The target is the protein component of ribonuclease P from Nesterenkonia.

Target sequence (residues cited without a prefix): MLPRDHRLTASRDFGAVMRRGARAGGSAVVVTVLFRQTEPDTERDAEPAPWRGGLIVSKAVGNAVVRHRTQRRLRHILAELMAEPGLIPEGVGVDVVVRALQQVPETSHEELLGEVRSGIRRAVKKARRHLERTDA

Starting antibody Fv (heavy chain H: and light chain L:, each numbered sequentially): VH: EVQLQQSGAELVRAGSSVKMSCKASGYNFEVSTINWVKQRPGQGLEWIGYIQIFFDNIKYNEKFKGKTTLTVDKSSSTAYMQLRSLTSEDSAVYFCARFTPYSTTGDGYYWGQGTTLTVSS VL: DIQMTQTTSSLSASLGDRVTISCRASQDINKYLNWYQQKPDGTVKLLIYYASKLGSGVPSRFSGSGSGTDYSLTISNLEQEDIATYFCQQVYSLPFTFGGGTKLEIK

Modelled complex:
């Protein structure tokens, strides 16, 4: 599991990402991103968690053994990428959901990492445009 | 390596305007926030404002709100600060600085070398 | 506005000494405090962010501590290159205000 501070734990928050988030798909994963409102001039916790993540790994990926392995692989990749400098916008909270597609068990680590990185980057860009449309 | 390269020293007349630049390299400019800071001898440092580039979110210190305009050009990775209606009190060194309040590393905090502005009467 | 106070404006110490520079905020800033070093040539560098986290490439002889309204920067084993002015800055609430600075000289 992701660390407690980096998990989408409330069904309300998970549902908000899936309903209002911006989606970017690839051959192995679909990444969905939603921005939270965070401003430097508001009261904040001592060490805020700038991102929260969730995974969707369905039976289309494989049996229980394959699904648990897929969850471990994506959890590790997501934690690494969300800590990568310059990938997400600074000064804002980010909620991200990664959905595994059936190709993940046959996808190498390097390919899967690249797919998730590309998905995050594209979903972040799309999420910016969603904010503009919603505000109009 | 991360760099913020500021434009050269300026000597300008009172009442005019000046626009100075801050060119970023070595990181993803679009996801960052650029701050501007004024330093006069004996006055210490004053925060002028920032632009959070990805969201086009600009915040000013109220003291400078009528004096300054902050802009960016994403294609050239360059931030700009325009000062208008210059007086001798605007004579200072002006810094740009990358600022990251949620940084998990120290890589989010870099300062330019400063631009010296001298306002003559 | 949150006022940041560095009561010591200048400080003299010997090579190898351990010095502590204090910074006080007029209200709780929840560790959203940075320390900067300005060299005599005017260049500025981040030393400490979030009260205690070491900036990239900063020697481990620099450390920061504090919470609430009271913060400090500690420099152990002073070296000649540590001749500089040290500023604190709160980044909790707009406008992001600085302390008045502490100039460090080596006797």
């Amino acid at each position: 599991m992701l660390p407690r501070d980096h998990r989408l734990t409330a069904s309300r928050d998970f549902g908000a990402v899936m309903r209002r988030g911006a989606r970017a798909g690839g051959s192995a994963v679909v990444v969905t991103v939603l921005f939270r409102q965070t401003e430097p001039d508001t009261e904040r916790d001592a060490e805020p968690a700038p991102w929260r993540g969730g995974l969707i790994v369905s039976k289309a990926v494989g049996n229980a053994v394959v699904r648990h392995r897929t969850q471990r692989r994506l959890r590790h990749i997501l934690a690494e990428l969300m800590a990568e400098p310059g990938l997400i916008p600074e000064g804002v909270g980010v909620d991200v959901v990664v959905r595994a597609l059936q190709q993940v068990p046959e996808t190498s680590h390097e390919e899967l990492l690249g797919e998730v990185r590309s998905g995050i980057r594209r979903a972040v860009k799309k999420a910016r445009r969603h904010l503009e449309r919603t505000d109009a | 390596e991360v760099q913020l390269q500021q434009s050269g020293a300026e000597l300008v007349r009172a009442g005019s305007s000046v626009k100075m630049s801050c060119k970023a390299s070595g990181y993803n400019f679009e996801v960052s926030t650029i701050n501007w800071v004024k330093q006069r001898p004996g006055q210490g440092l004053e925060w002028i404002g920032y632009i959070q580039i990805f969201f086009d979110n600009i915040k000013y210190n109220e003291k400078f709100k009528g004096k300054t305009t902050l802009t960016v050009d994403k294609s050239s990775s360059t931030a700009y600060m325009q000062l208008r209606s210059l007086t001798s009190e605007d004579s200072a060194v002006y810094f740009c600085a990358r600022f990251t309040p949620y940084s998990t590393t120290g890589d989010g905090y870099y300062w330019g070398q400063g631009t010296t502005l001298t306002v003559s009467s | 506005d949150i006022q940041m106070t560095q009561t010591t404006s200048s400080l003299s110490a010997s090579l190898g000494d351990r010095v502590t520079i204090s910074c006080r905020a007029s209200q709780d800033i929840n560790k959203y405090l940075n320390w900067y070093q300005q060299k005599p040539d005017g260049t500025v560098k981040l030393l400490i962010y979030y009260a205690s986290k070491l900036g990239s490439g900063v020697p481990s002889r620099f450390s920061g501590s504090g919470s609430g309204t009271d913060y400090s920067l500690t420099i152990s084993n002073l070296e000649q290159e540590d001749i500089a002015t040290y500023f604190c800055q709160q980044v909790y609430s707009l406008p992001f205000t600085f302390g008045g600075g502490t100039k460090l000289e080596i006797k």

All structures and outcomes below come from a structural model, so they are plausible predictions that no experiment has checked.

Problem: What happens on swapping H:serine 32 to leucine in CDR-H1 and H:tyrosine 102 to arginine in CDR-H3?

Solution: The pair is predicted to stabilize the complex greatly and becomes the running best. Position H:32 only grazes Glu90, before and after. H:Tyr102 lay against Thr38, Pro48 and Gly91, whereas H:Arg102 rests on Thr42 and hydrogen-bonds to the backbone of Arg44 and Ala46. Arginine's long reach and hydrogen-bond donors plausibly suit this acidic loop. However, the whole antibody also shifts, bringing H:Tyr27 onto Pro85 and Gly86, so neither swap can take the credit alone.

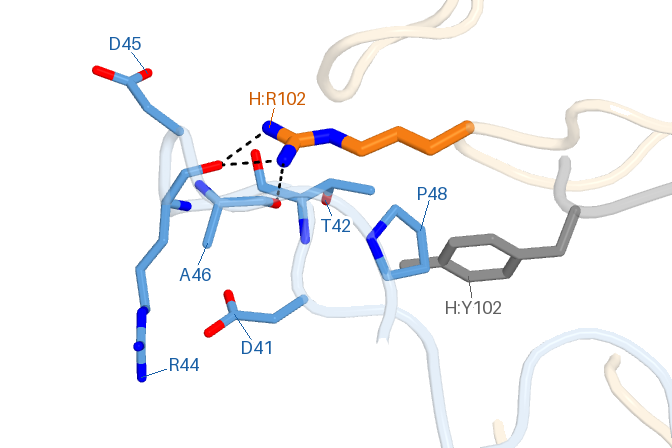
H:tyrosine 102 to arginine near Thr42, Arg44 and Ala46, with the old binder overlaid on the new pose, the old side chain gray, the new one orange and target residues blue. Only one of the repeated predictions is pictured each time, with dashes for its possible hydrogen bonds; the text follows the consensus of the predictions, so the two can differ.

Problem: What comes of swapping H:valine 31 to alanine in CDR-H1 and L:asparagine 30 to tyrosine in CDR-L1?

Solution: The model predicts strong destabilization, and the running best stands. H:Val31 nestles against Gly86, Ile88 and Pro89. Alanine keeps the backbone hydrogen bond with Glu90 but, of those three, reaches only Gly86. Position L:30 remains peripheral, brushing Arg44 in place of Asp45. Lost hydrophobic contact is a likely cause, though the swaps are not tested separately.

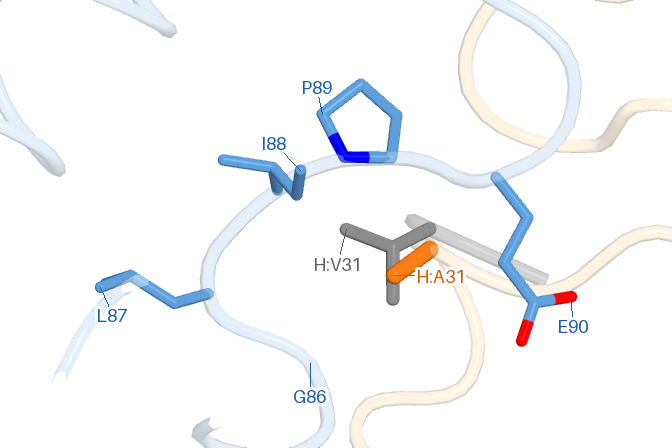
H:valine 31 to alanine beside the target stretch from Gly86 to Glu90.

Problem: How does the complex respond to swapping H:phenylalanine 55 to tryptophan in CDR-H2 and L:tyrosine 32 to serine in CDR-L1?

Solution: These swaps are predicted to destabilize it severely and are dropped. H:Phe55 sits among Phe35, Thr38, Val92, Arg128 and Leu131, while L:Tyr32 only skims Glu47 and Pro48. The model cannot place the new variant reliably, so its contacts are unknown. Tryptophan may be too bulky here, but the serine could also contribute.

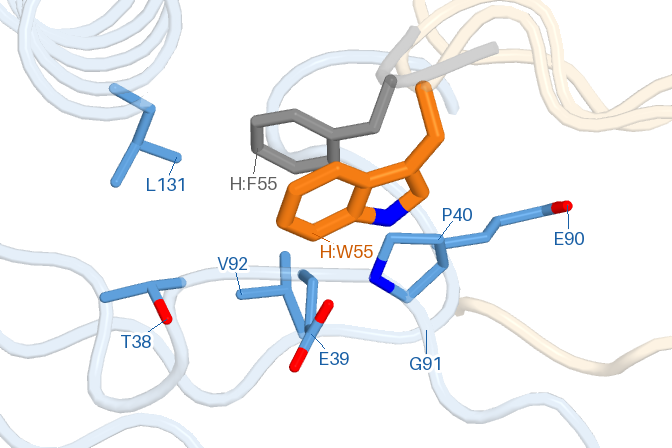
H:phenylalanine 55 to tryptophan, shown with Thr38, Val92 and Leu131.

Problem: What does swapping H:asparagine 57 to isoleucine in CDR-H2 do?

Solution: Predicted stability is essentially unchanged, and the running best stays. H:Asn57 hydrogen-bonds to the Thr38 backbone and touches Glu39. Isoleucine cannot make that bond but lies against both residues, which may compensate.

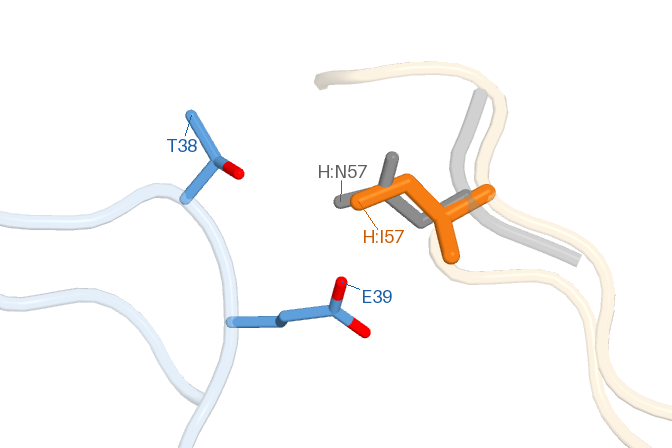
H:asparagine 57 to isoleucine next to Thr38 and Glu39.

Problem: What follows from swapping L:serine 93 to arginine in CDR-L3?

Solution: Arginine is predicted to stabilize the complex and joins the running best. The short serine hardly reaches Thr42, while L:Arg93 forms a salt bridge with Asp45. A side chain long enough to engage this carboxylate seems to be the advantage.

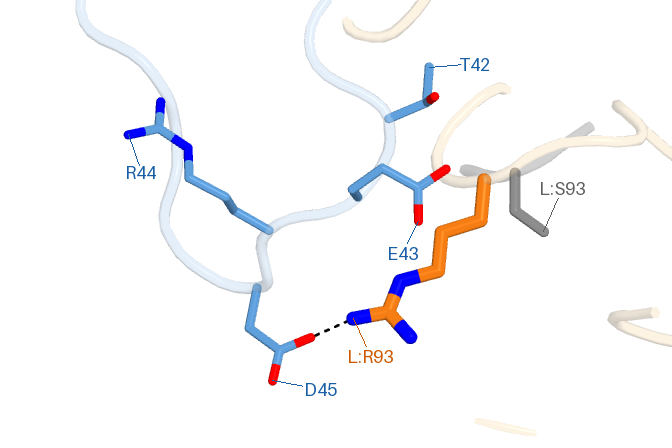
L:serine 93 to arginine beside Thr42 and Asp45.

Problem: How does the design fare on swapping H:valine 31 to threonine and H:arginine 102 to tyrosine?

Solution: The complex is predicted to be destabilized, so neither swap is kept. H:Thr31 retains valine's contacts but puts a hydroxyl near the nonpolar Ile88 and Pro89. H:Arg102 was bonded to the backbone of Asp41 and Arg44. Tyrosine bonds to that of Pro40 and Asp41 instead, and lies against Pro40, Arg44 and Gly91. Either the added polarity at H:31 or the lost charge at H:102 could be responsible.

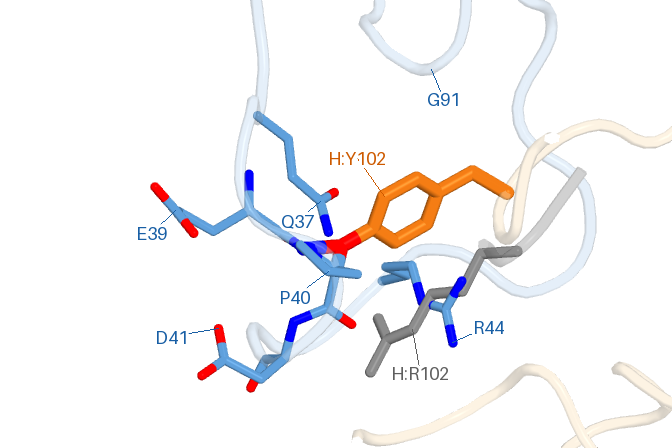
H:arginine 102 to tyrosine near Pro40, Asp41, Arg44 and Gly91, with the old binder overlaid on the new pose.

Problem: What is the effect of swapping H:threonine 33 to isoleucine in CDR-H1?

Solution: The prediction is a more stable complex, and this becomes the running best. Threonine makes only glancing contact with Glu90. H:Ile33 presses against it and hydrogen-bonds to it through its own backbone, while H:Thr100 loses its hold on the same glutamate. The larger nonpolar side chain probably fills this space better.

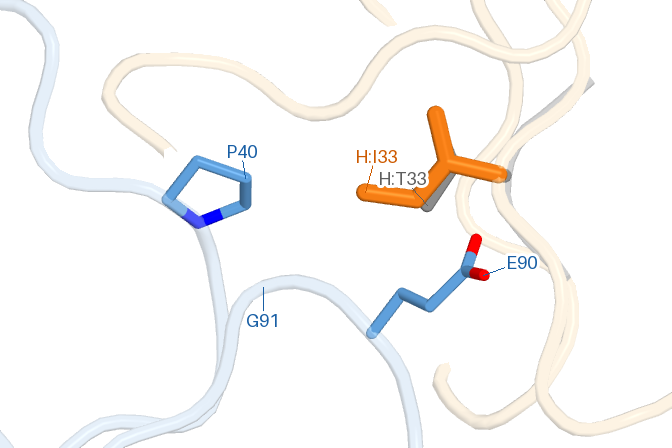
H:threonine 33 to isoleucine, shown with Pro40, Glu90 and Gly91.

Problem: What happens on swapping H:phenylalanine 54 to glutamine in CDR-H2?

Solution: A large destabilization is predicted, and phenylalanine stays. Its ring contacts Phe35, Pro89, Val124 and Arg128, and its backbone hydrogen-bonds to Arg128. Glutamine still touches Pro89 and Arg128 but loses the rest. This largely hydrophobic patch appears to need a broad nonpolar side chain.

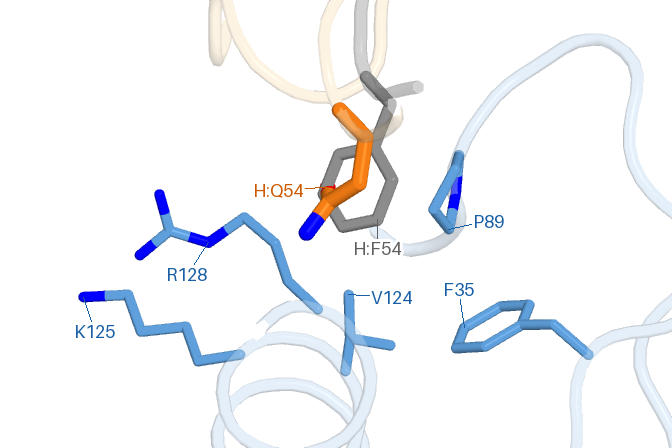
H:phenylalanine 54 to glutamine among Phe35, Pro89, Val124 and Arg128.

Problem: What comes of swapping H:asparagine 57 to histidine?

Solution: The model sees no real change in stability, so the running best is retained. Histidine preserves the bond to the Thr38 backbone and the contact with Glu39, and also leans on Thr38. As with isoleucine, the position seems tolerant.

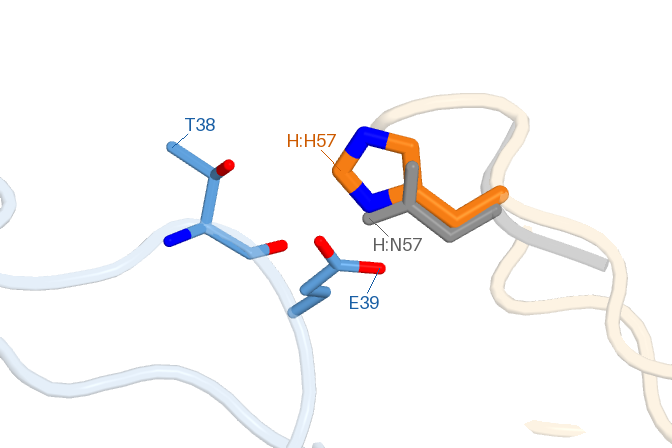
H:asparagine 57 to histidine next to Thr38 and Glu39.

Problem: How does the complex respond to swapping H:isoleucine 33 to valine?

Solution: Valine is predicted to destabilize it sharply and is not kept. It makes the same kinds of contact with Glu90, so those do not explain the drop. Elsewhere, H:Gln52 loses its bond to the Thr38 backbone and L:Tyr32 its bond to Glu47. Isoleucine's extra carbon, which threonine also lacks, may help seat the antibody.

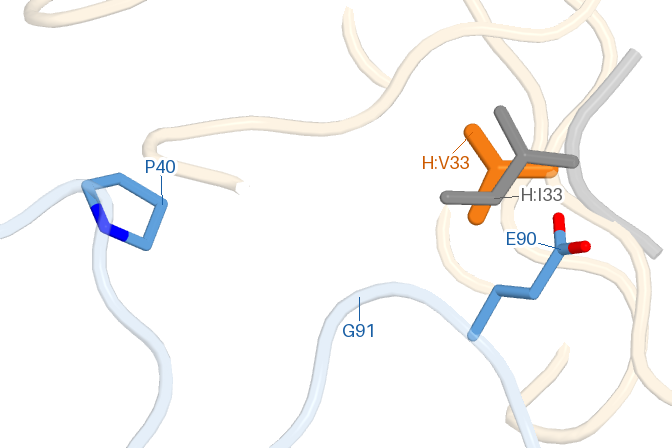
H:isoleucine 33 to valine, shown with Pro40, Glu90 and Gly91.

Problem: What about swapping H:isoleucine 33 to valine together with H:arginine 102 to phenylalanine?

Solution: The combination is predicted to destabilize the complex, leaving the running best in place. H:Val33 again holds Glu90. H:Phe102 gives up arginine's bonds to the backbone of Asp41, Arg44 and Ala46 and settles against Thr38, Pro40, Arg44 and Gly91 as the antibody shifts. The loss is smaller than with valine alone, so it cannot be pinned on phenylalanine.

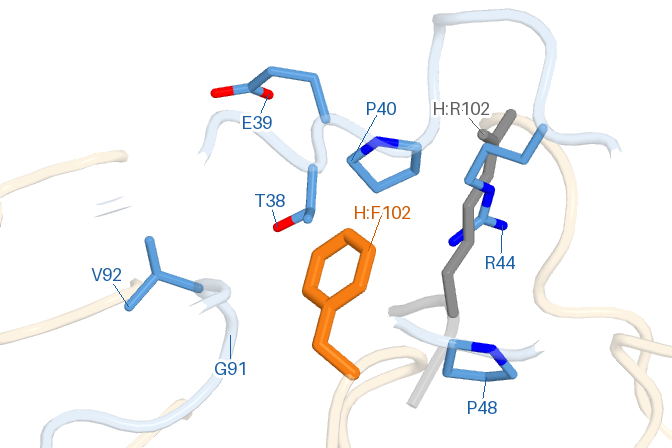
H:arginine 102 to phenylalanine near Thr38, Pro40, Arg44 and Gly91, with the old binder overlaid on the new pose.

Problem: What does swapping L:arginine 93 to tyrosine do?

Solution: Stability is predicted to stay about level, and arginine remains. Tyrosine replaces the salt bridge to Asp45 with a hydrogen bond and also lies against Thr42 and Glu43. Reaching Asp45 may therefore matter more than carrying a charge.

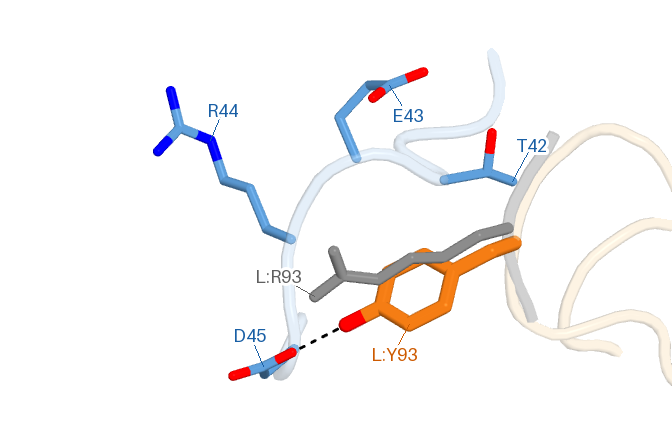
L:arginine 93 to tyrosine beside Thr42, Glu43 and Asp45.

Problem: What is the effect of swapping H:phenylalanine 54 to aspartate?

Solution: This swap is predicted to destabilize the complex heavily and is discarded. No dependable binding arrangement emerges, so the new contacts cannot be read. Aspartate might seem a partner for Arg128, but a small charged group probably cannot replace the ring against Phe35, Pro89 and Val124.

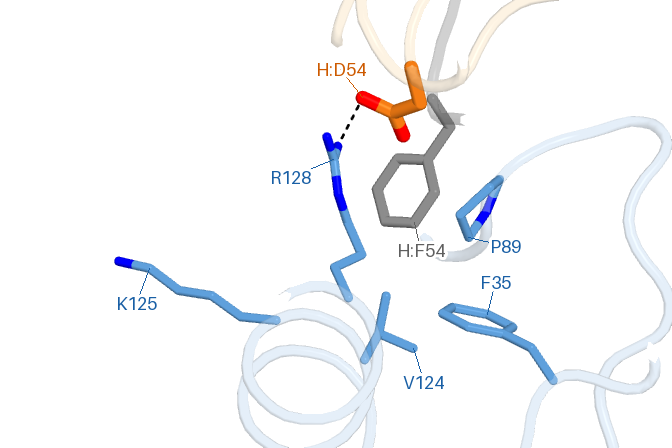
H:phenylalanine 54 to aspartate, shown with Phe35, Pro89, Val124 and Arg128.

Problem: What follows from swapping H:asparagine 57 to lysine and L:arginine 93 to lysine?

Solution: Together they are predicted to be roughly neutral, and the running best holds. H:Lys57 loses the bond to the Thr38 backbone but still touches Glu39, while L:Lys93 keeps the salt bridge with Asp45. Both fit the tolerance already seen at these positions.

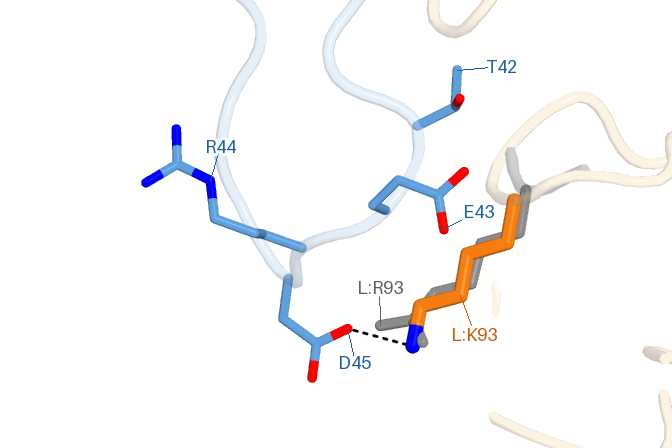
L:arginine 93 to lysine beside the target stretch from Thr42 to Asp45.

Problem: How does the design fare on swapping H:phenylalanine 55 to tyrosine?

Solution: The model predicts marked destabilization, and the swap is dropped. Tyrosine touches the same Phe35, Thr38, Val92, Arg128 and Leu131, so the contacts alone give no explanation. The pocket may have little room for anything beyond a plain phenyl ring, which would also fit the tryptophan trial.

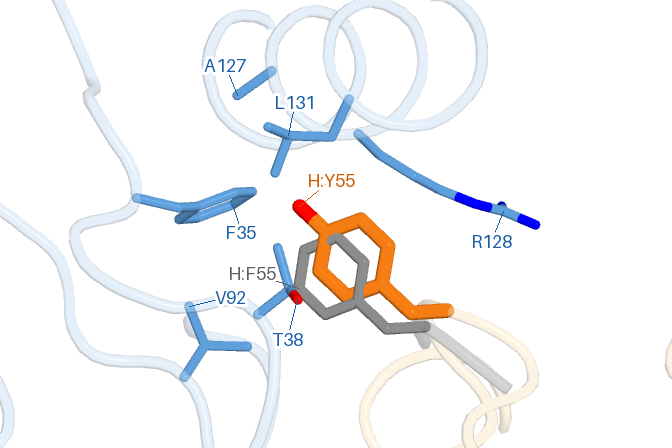
H:phenylalanine 55 to tyrosine among Phe35, Thr38, Val92, Arg128 and Leu131.

The best design overall carries H:Leu32, H:Ile33, H:Arg102 and L:Arg93. It is predicted to form a far more stable complex than the starting antibody, with a confidently modelled interface.

Final sequence: VH: EVQLQQSGAELVRAGSSVKMSCKASGYNFEVLIINWVKQRPGQGLEWIGYIQIFFDNIKYNEKFKGKTTLTVDKSSSTAYMQLRSLTSEDSAVYFCARFTPRSTTGDGYYWGQGTTLTVSS VL: DIQMTQTTSSLSASLGDRVTISCRASQDINKYLNWYQQKPDGTVKLLIYYASKLGSGVPSRFSGSGSGTDYSLTISNLEQEDIATYFCQQVYRLPFTFGGGTKLEIK

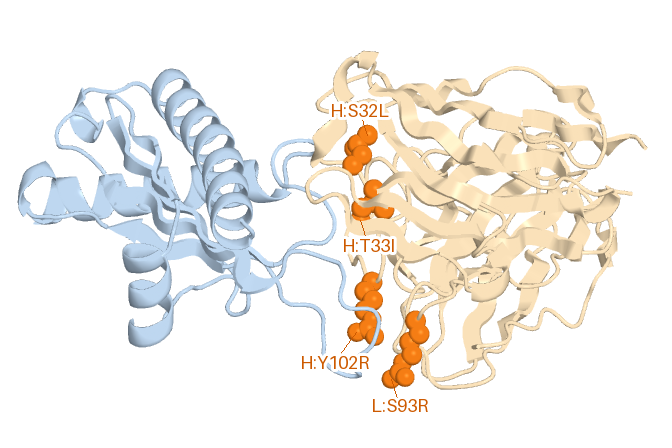
The final complex, with the target pale blue, the binder pale orange and the side chains that differ from the start as orange spheres.

Against this target, the predictions favor phenylalanine at both H:54 and H:55, covering the patch formed by Phe35, Pro89, Val92, Val124, Arg128 and Leu131. They favor isoleucine at H:33 against Glu90 and, less certainly, valine at H:31 against Ile88 and Pro89. Along the acidic loop, they favor a long side chain at L:93 that reaches Asp45, with arginine, tyrosine and apparently lysine all serving. Arginine at H:102 bonds to that loop's backbone, although its benefit, like that of H:Leu32, is never isolated. Position H:57 accepts varied side chains. The swaps to avoid, according to the model, are polar or charged residues at H:54, larger rings at H:55 and shorter side chains at H:33.